Mutating a nanobody against a pilus biosynthesis protein Q domain

The target is the toxin co-regulated pilus biosynthesis protein Q C-terminal domain-containing protein of Idiomarina tyrosinivorans.

Target sequence: MVSPKFALHKGPLQPQIERLLTAEFNVDTVDWQASPHHQWPTEFTVEAVSWRQVLGKILSAYKLQAVFYANRSAVIRYREQ

Starting nanobody, numbered sequentially rather than by an antibody scheme: EVQLVESGGGLVQPGGSLRLSCAASGRTSNTILMGWYRQAPGKGRELVAGIIYASGATGYADSVKGRFTISRDNAKNTLYLQMNSLRPEDTAVYYCAFIFLLSGPGGGLLAAYWGQGTLVTVSS

Co-folded model of the target and the binder:
């Protein structure tokens, strides 16, 4: 079984997360409720046992979370303290 | 505000091992990524191994996977790179980097802090 791997590239974070959500989470619509200016700093591949873990490891760097809804949408927002 | 000091480089025969250390002093909050980069002569600087600060997730360049292990000791603010089964093509200056998320007017800005570099030479 091939473990999920997602290659991050230096550049804006938002389009990369949206691409991941669309490709691996069956998401049509992303409501980005965080800074549009977040940057990922370097070429870096995240590997985990599940796509949810891959996403969580990346979002944790910015204290972000993903909330999924039945209508194939996701909200990306900051975690509450 | 952050100073990084690398150590542990040297000359080693192919197949040998070295352990690099990077001691950080100063504030390390808001760190996104801690990593080891290397730069061989005539080449650009490339990420060898990194740790996402918050989650502890690690990642490796394909060329070192299975041979190098990145780790950290948060109590000592120290990042390590254990390098095993060294090859001549691993010869490079190795740099420790901490990449921080700045909270400024623009939001999302990053600052990278680099150590001075430590030379690793793999030669028979």
């Amino acid at each position: 079984m091939v473990s999920p791997k997602f290659a991050l590239h230096k550049g804006p974070l938002q389009p990369q997360i949206e691409r991941l959500l669309t490709a691996e989470f069956n998401v049509d619509t992303v409501d980005w409720q965080a800074s549009p200016h977040h940057q990922w700093p370097t070429e870096f591949t995240v590997e985990a046992v599940s796509w949810r873990q891959v996403l969580g490891k990346i979002l944790s760097a910015y204290k972000l979370q993903a909330v999924f809804y039945a209508n194939r949408s996701a909200v990306i927002r900051y975690r509450e303290q | 505000e952050v100073q990084l000091v690398e150590s542990g480089g040297g000359l080693v025969q192919p197949g040998g091992s070295l352990r690099l250390s990077c001691a950080a002093s100063g504030r390390t909050s808001n760190t996104i990524l801690m990593g080891w980069y290397r730069q061989a002569p005539g080449k650009g600087r490339e990420l060898v191994a990194g740790i996402i600060y918050a989650s502890g997730a690690t990642g490796y360049a394909d060329s070192v996977k299975g041979r190098f292990t990145i780790s950290r000791d948060n109590a000592k603010n120290t990042l390590y790179l254990q390098m095993n089964s060294l090859r001549p093509e691993d010869t490079a200056v190795y740099y420790c980097a901490f990449i921080f998320l700045l909270s400024g007017p623009g939001g999302g800005l990053l600052a990278a802090y680099w150590g001075q570099g430590t030379l690793v030479t793999v030669s028979s």

All structures and binding outcomes described here are computed predictions, not measurements.

1. The first mutant is I52T/L101F/L110N. In the starting binder, CDR2 Ile52 rests against target Trp40, Phe44 and Ala61, while in CDR3 Leu101 meets target Tyr62 and Leu110 meets target Gln39 and Pro41. The mutations are expected to leave the complex about as strong as before, so the start remains the running best. Thr52 keeps only target Phe44, but Phe101 adds target His38, and Asn110 trades target Pro41 for a hydrogen bond to the Gln39 backbone. Gains and losses may roughly cancel.

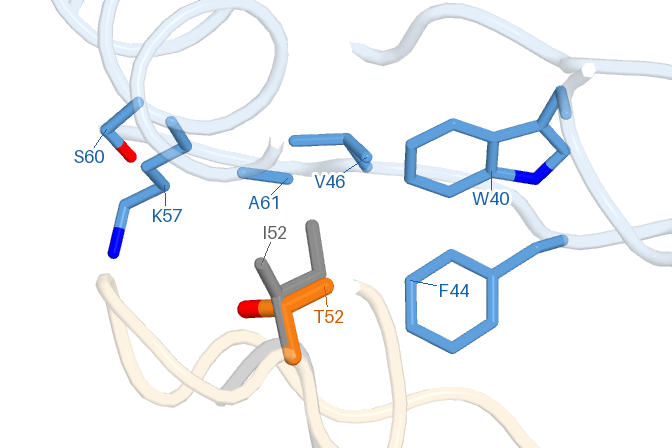
I52T near target Trp40, Phe44 and Ala61, with the old side chain gray, the new one orange and target residues blue. In every panel, a dashed line is a polar contact in that particular model; a bond that most other predictions lack is treated as absent in the text.

2. I32F/G50S/S55R/L110Y alters CDR1 Ile32, which lies on target Tyr62, and CDR2 Gly50, which grazes target Phe44. Ser55 and Leu110 lean on target Lys57 and on Gln39 and Pro41, respectively. For binding, the combination is predicted to be severely detrimental. No reliable bound arrangement emerges. Every replacement is larger, so crowding is plausible, but no single mutation can be blamed.

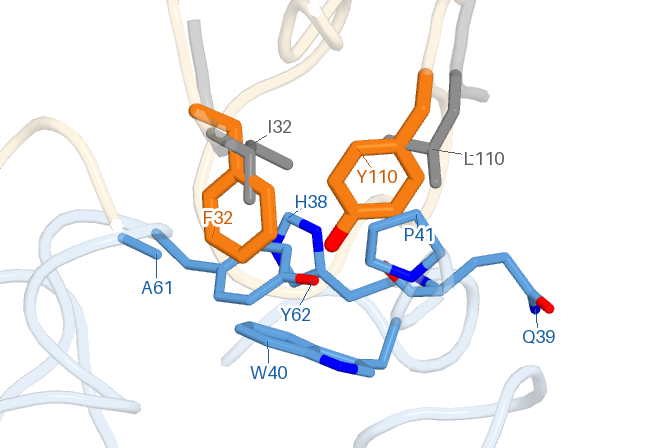
L110Y and I32F laid onto the earlier design's pose, near target Gln39, Pro41 and Tyr62.

3. A57D changes a CDR2 alanine that sits against the target's Lys57. Modelling suggests far poorer binding, and the nanobody cannot be placed with confidence. An aspartate beside a lysine might seem to promise a salt bridge, but a carboxylate is costly to strip of water, and this spot may lack the room or geometry to repay that cost.

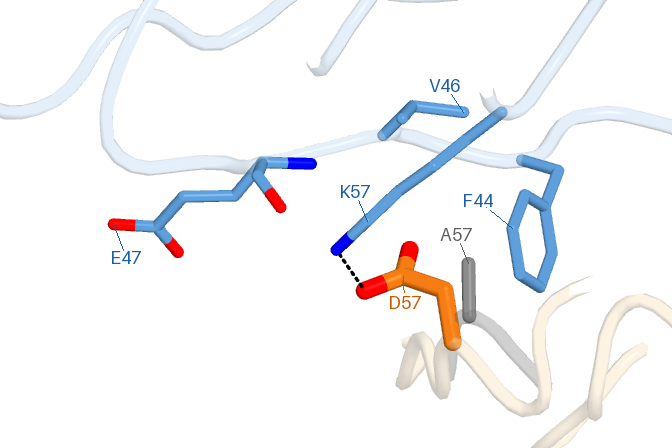
A57D with target Phe44, Val46, Glu47 and Lys57.

4. I32M/L33Y/A54Q replaces binder Ile32, Leu33 and Ala54, which touch target Tyr62, Phe44 and Ser60, respectively. This form is predicted to perform far worse than the running best. Yet the old contacts persist, Met32 adds target Trp40 and Pro41, and Tyr33 adds target Pro41 and Thr42. The contacts do not explain the loss: touching more of the target need not mean fitting it better.

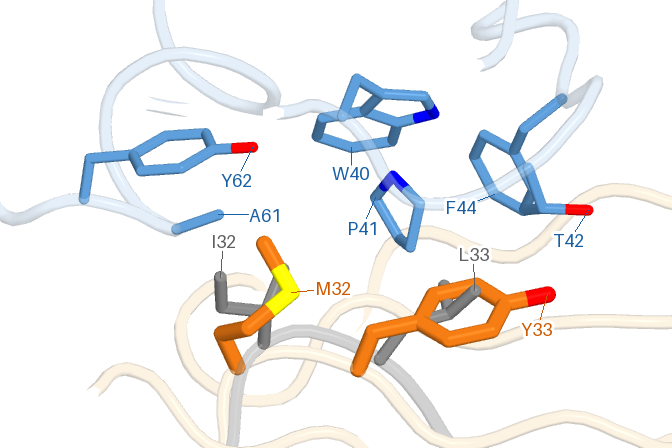
I32M and L33Y among target Trp40, Pro41, Thr42, Phe44 and Tyr62.

5. P105G replaces a CDR3 proline that has no lasting contact with the target. The mutant's affinity is estimated to be higher, and it becomes the running best. Gly105 itself only brushes target His37, but in this design the backbones of binder Gly106 and Gly107 hydrogen-bond to target Ser35 and His38. Removing the proline ring probably frees CDR3 to settle against this target loop.

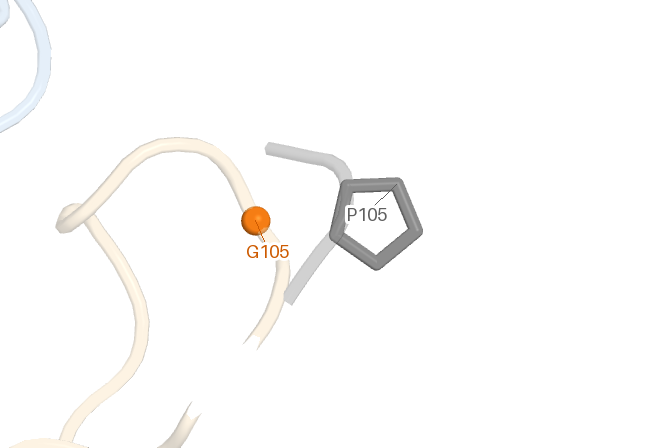
P105G, with no target residue close enough to be drawn.

6. A54F/G105D/G108P changes Ala54, which contacts target Ser60, and two CDR3 glycines: Gly105 near target His37, and Gly108, which skims target His37, His38 and Gln39. Predicted binding worsens sharply, with no dependable pose. Phenylalanine may be too bulky beside the target helix, or the loop may need the backbone freedom of its glycines.

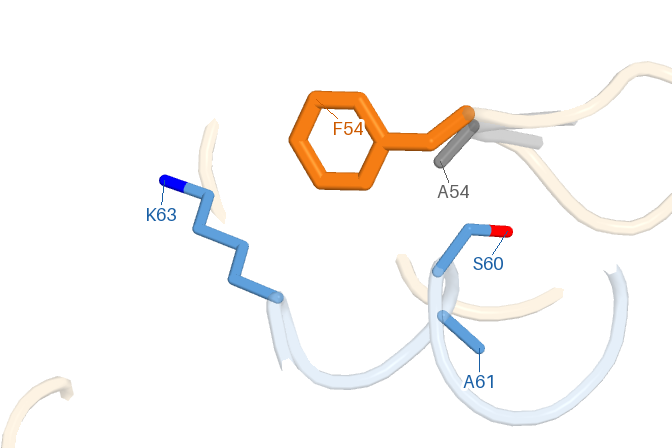
A54F beside target Ser60, Ala61 and Lys63.

7. In I32A/G59F/G108R, the outgoing Ile32 lies against target Ala61 and Tyr62. Binder Gly59 lightly touches target Phe44 and Thr45, as Gly108 does the stretch from target His37 to Gln39. These mutations are expected to weaken the complex greatly. The model finds no convincing placement, perhaps because a useful hydrophobic side chain is trimmed while bulk is added where the chains run close.

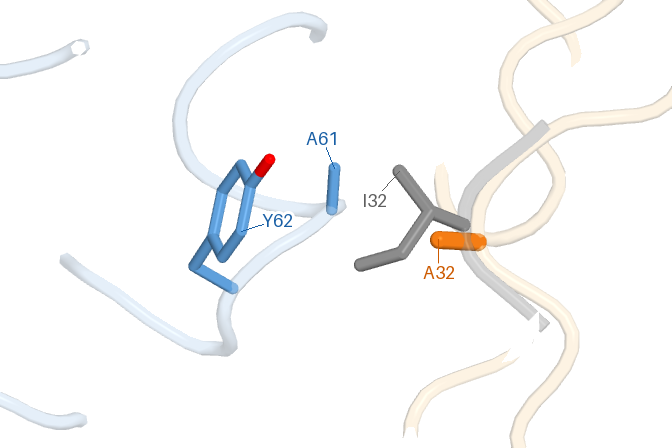
I32A superimposed on the earlier design's pose, with target Ala61 and Tyr62.

8. I99V/G106L/G108H lies wholly in CDR3. Ile99 rests on target Pro41, the Gly106 backbone bonds to target Ser35, and Gly108 skims target His37 to Gln39. The computed effect on binding is strongly detrimental. Val99 keeps its contact and His108 presses on target His37 and His38, but the backbone bonds from binder positions 106 and 107 disappear. The added side chains probably displace the loop.

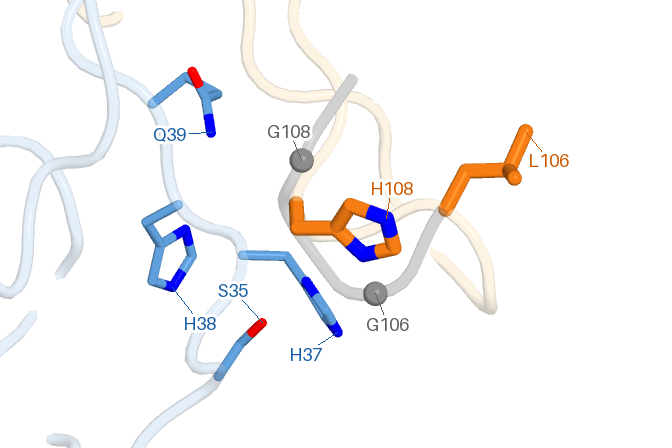
G108H and G106L with target Ser35, His37, His38 and Gln39.

9. G105P/G106L/G107P replaces the glycine near target His37 and the two whose backbones bond to target Ser35 and His38. The calculation suggests poorer binding. Pro105 and Leu106 make no stable contact, and although Pro107 takes over the bond to target Ser35, the one to His38 is gone. Proline restricts the backbone and lacks an amide hydrogen, either of which could matter here.

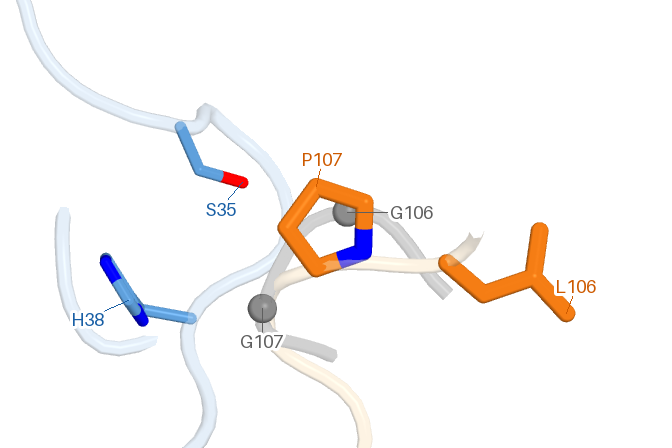
G107P and G106L near target Ser35 and His38.

10. A57D/I99V/G105L alters Ala57 and Ile99, which contact target Lys57 and Pro41, along with Gly105 beside target His37. This form is modelled as performing far worse than the running best, and its pose is uncertain. A57D did the same alone in mutant 3, so it may be sufficient to explain the result, leaving the other mutations hard to judge.

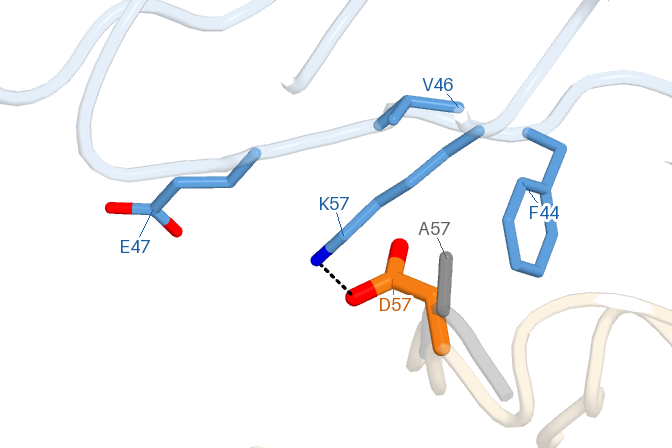
A57D surrounded by target Phe44, Val46, Glu47 and Lys57.

11. A57P/T58S/G108A changes Ala57 on target Lys57, Thr58 at the edge of target Phe44 and Thr45, and Gly108 alongside target His37 to Gln39. Affinity is estimated to be lower than that of the running best. Pro57 and Ser58 gain backbone hydrogen bonds to target Lys57 and Glu47, and Ala108 meets target His37. However, framework Tyr37 of the binder loses its bond to target Thr42, while Ile52 and Ala54 leave target Ala61 and Ser60. CDR2 seems to shift, possibly giving up more than it gains.

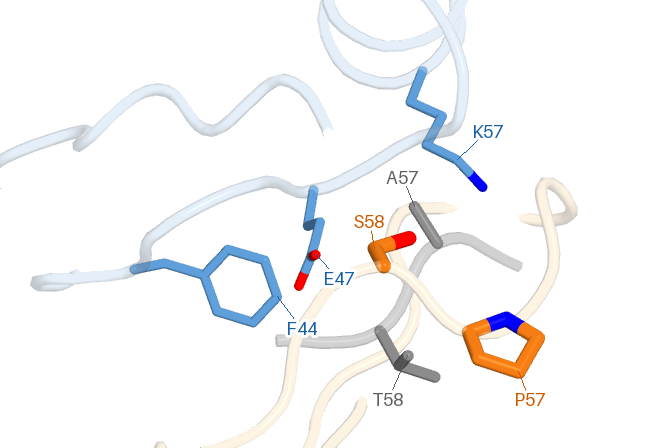
T58S and A57P with target Phe44, Glu47 and Lys57.

12. S55A/L101G/G108F replaces Ser55, which hydrogen-bonds to target Ser60 and the Lys57 backbone. Leu101 only brushes target His38 and Tyr62 in the running best, and Gly108 skims target His37 to Gln39. Modelled binding worsens greatly. Ala55 still touches target Lys57 but makes neither bond, and Gly101 has no steady partner. Phe108 lies on target Ser35, which loses its bond to binder Gly106. Lost hydrogen bonds in both loops are a likely cause.

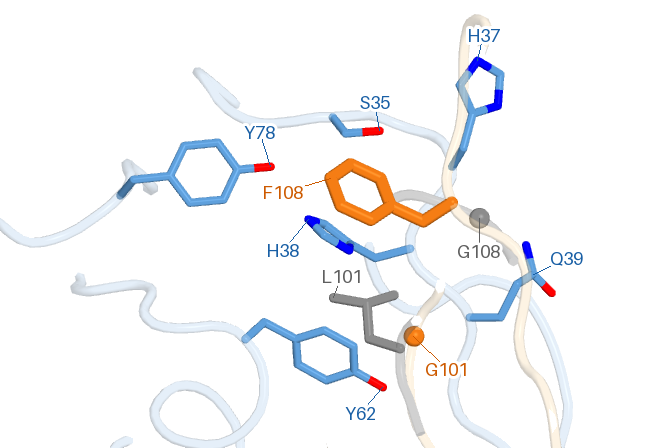
G108F and L101G near target Ser35, His38 and Tyr62.

13. G50T/I51V/I52Y/S55T is confined to CDR2. Gly50 and Ile51 graze target Phe44, Ile52 nestles among target Trp40, Phe44 and Ala61, and Ser55 bonds to target Lys57 and Ser60. The set is expected to weaken the complex severely. There is no trustworthy pose to inspect, but tyrosine may overfill the space that isoleucine occupies, and Thr50 could add to the crowding.

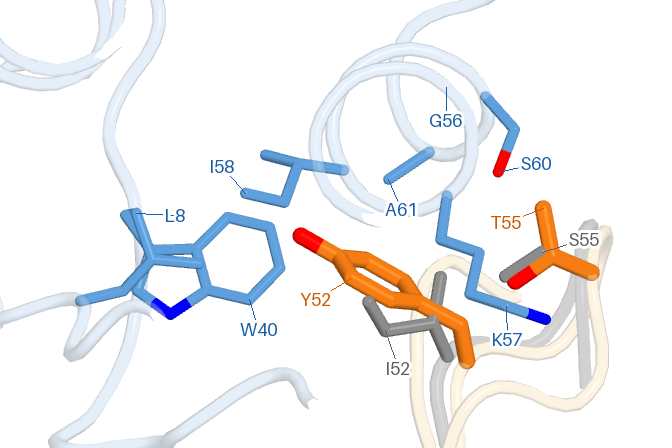
I52Y and S55T laid onto the earlier design's pose, near target Trp40, Lys57, Ser60 and Ala61.

14. I52T now comes alone, changing the isoleucine that contacts target Trp40, Phe44 and Ala61. For binding, it is predicted to be highly detrimental, leaving no well-defined pose. A smaller, polar side chain probably suits this aromatic patch poorly. Mutant 1 carried the same mutation without a net loss, so its companion mutations may have compensated, or its different CDR3 background may matter.

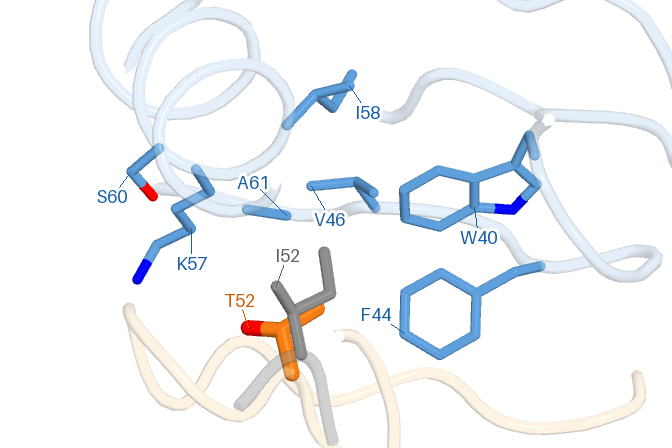
I52T with target Trp40, Phe44, Val46 and Ala61.

15. A54T/G106Y/G107Q/A111Y changes Ala54 on target Ser60, the glycines bonded to target Ser35 and His38, and Ala111, which has no regular partner. Modelling suggests better binding, and this becomes the running best. Thr54 hydrogen-bonds to target Ser60 and to the backbone of Ser60 and Ala61. Tyr106 keeps its backbone bond and lays its side chain against target Ser35 and Tyr78, while Gln107 loses its bond and Tyr111 stays out of contact. Thr54 and Tyr106 are the likeliest contributors, though neither is tested alone.

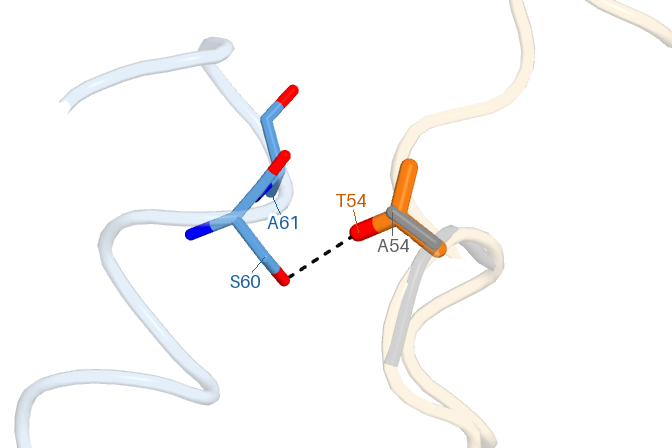
A54T beside target Ser60 and Ala61.

16. Y53R/T54A/G105P replaces Tyr53, which has no persistent contact, Thr54, bonded to target Ser60 and Ala61, and Gly105, whose backbone now bonds to target His38. This form is predicted to perform far worse than the running best. Arg53 finds no partner, Ala54 merely touches target Ser60, and CDR3 loses its backbone bonds to target His38 and Ser35. Both reversions remove hydrogen bonds, which plausibly accounts for the drop.

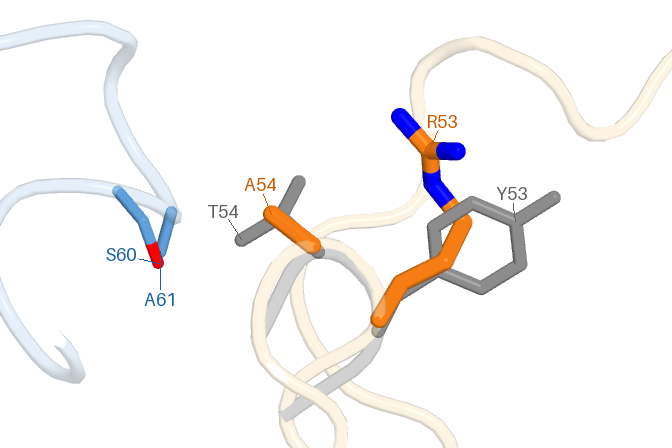
T54A and Y53R with target Ser60 and Ala61.

17. Y53R/F100D/L109G changes Tyr53 in CDR2 and Phe100 and Leu109 in CDR3, none of which steadily touches the target. Affinity is estimated to be higher, making this the running best. The new residues make no steady contacts either, so the interface does not explain the gain, although an effect on loop shape is possible. The result also suggests that Y53R was not the main problem in mutant 16.

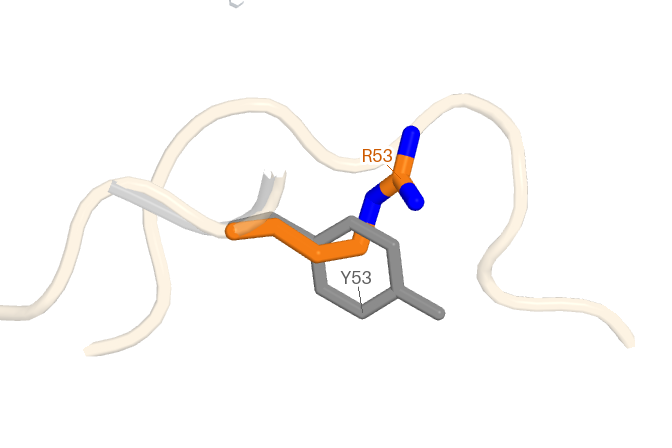
Y53R, with no target residue near enough to be shown.

18. L101F/G104S/G108V/L110T replaces Leu101 on target Tyr62 and Leu110 on target Gln39 and Pro41, plus two glycines that lightly touch the target around His38. Computed binding worsens markedly, no reliable pose is found, and the running best stands. L101F and a polar residue at 110 were tolerated together in mutant 1, which casts some suspicion on the glycine replacements, particularly the branched Val108.

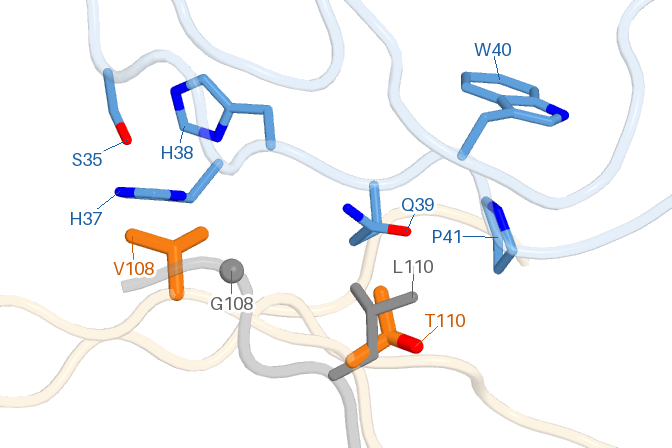
G108V and L110T near target His37, His38, Gln39 and Pro41.

The best design overall is mutant 17, which combines P105G, A54T/G106Y/G107Q/A111Y and Y53R/F100D/L109G. It is predicted to bind far better than the start, and its interface is modelled with confidence.

Final sequence: EVQLVESGGGLVQPGGSLRLSCAASGRTSNTILMGWYRQAPGKGRELVAGIIRTSGATGYADSVKGRFTISRDNAKNTLYLQMNSLRPEDTAVYYCAFIDLLSGGYQGGLYAYWGQGTLVTVSS

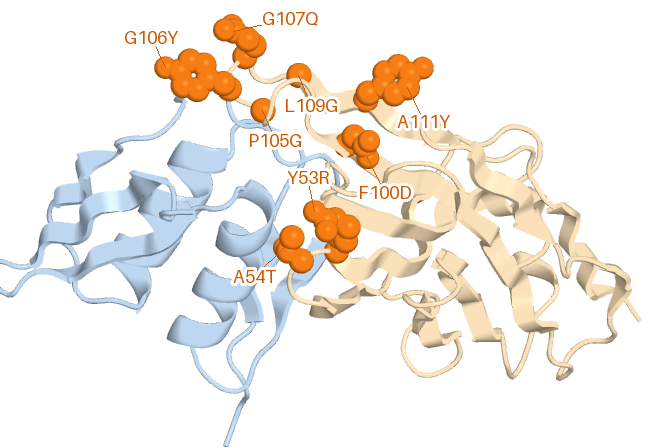
The whole final complex, with the target pale blue, the binder pale orange and side chains that differ from the start as orange spheres.

The predictions favor a binder that covers the target's aromatic and proline surface with medium-sized aliphatic side chains. Binder Ile52 lies on target Trp40 and Phe44, Leu33 on target Phe44, and Ile32 on target Pro41, Ala61 and Tyr62. From CDR3, Ile99 and Leu110 also meet target Pro41, and Leu101 meets target Tyr62. Of these binder residues, only Ile52 is tested by a lone mutation.

Around that patch, the predictions favor small residues against the target helix: Thr54 and Ser55 for hydrogen bonds, and an uncharged Ala57 beside target Lys57. Binder Tyr37 adds a bond to target Thr42. Along the target loop, they favor a pliable CDR3 whose backbone can bond from Gly105 to target His38 and from Tyr106 to target Ser35.

They argue most directly against aspartate at binder position 57, proline at 105 and an uncompensated threonine at 52. Large residues at 54, and every replacement tried for binder Ile32, Gly50, Ser55 or Gly108, also accompany poorer predicted binding, though always alongside other mutations. Extra bulk is generally disfavored when it comes at the expense of existing hydrogen bonds.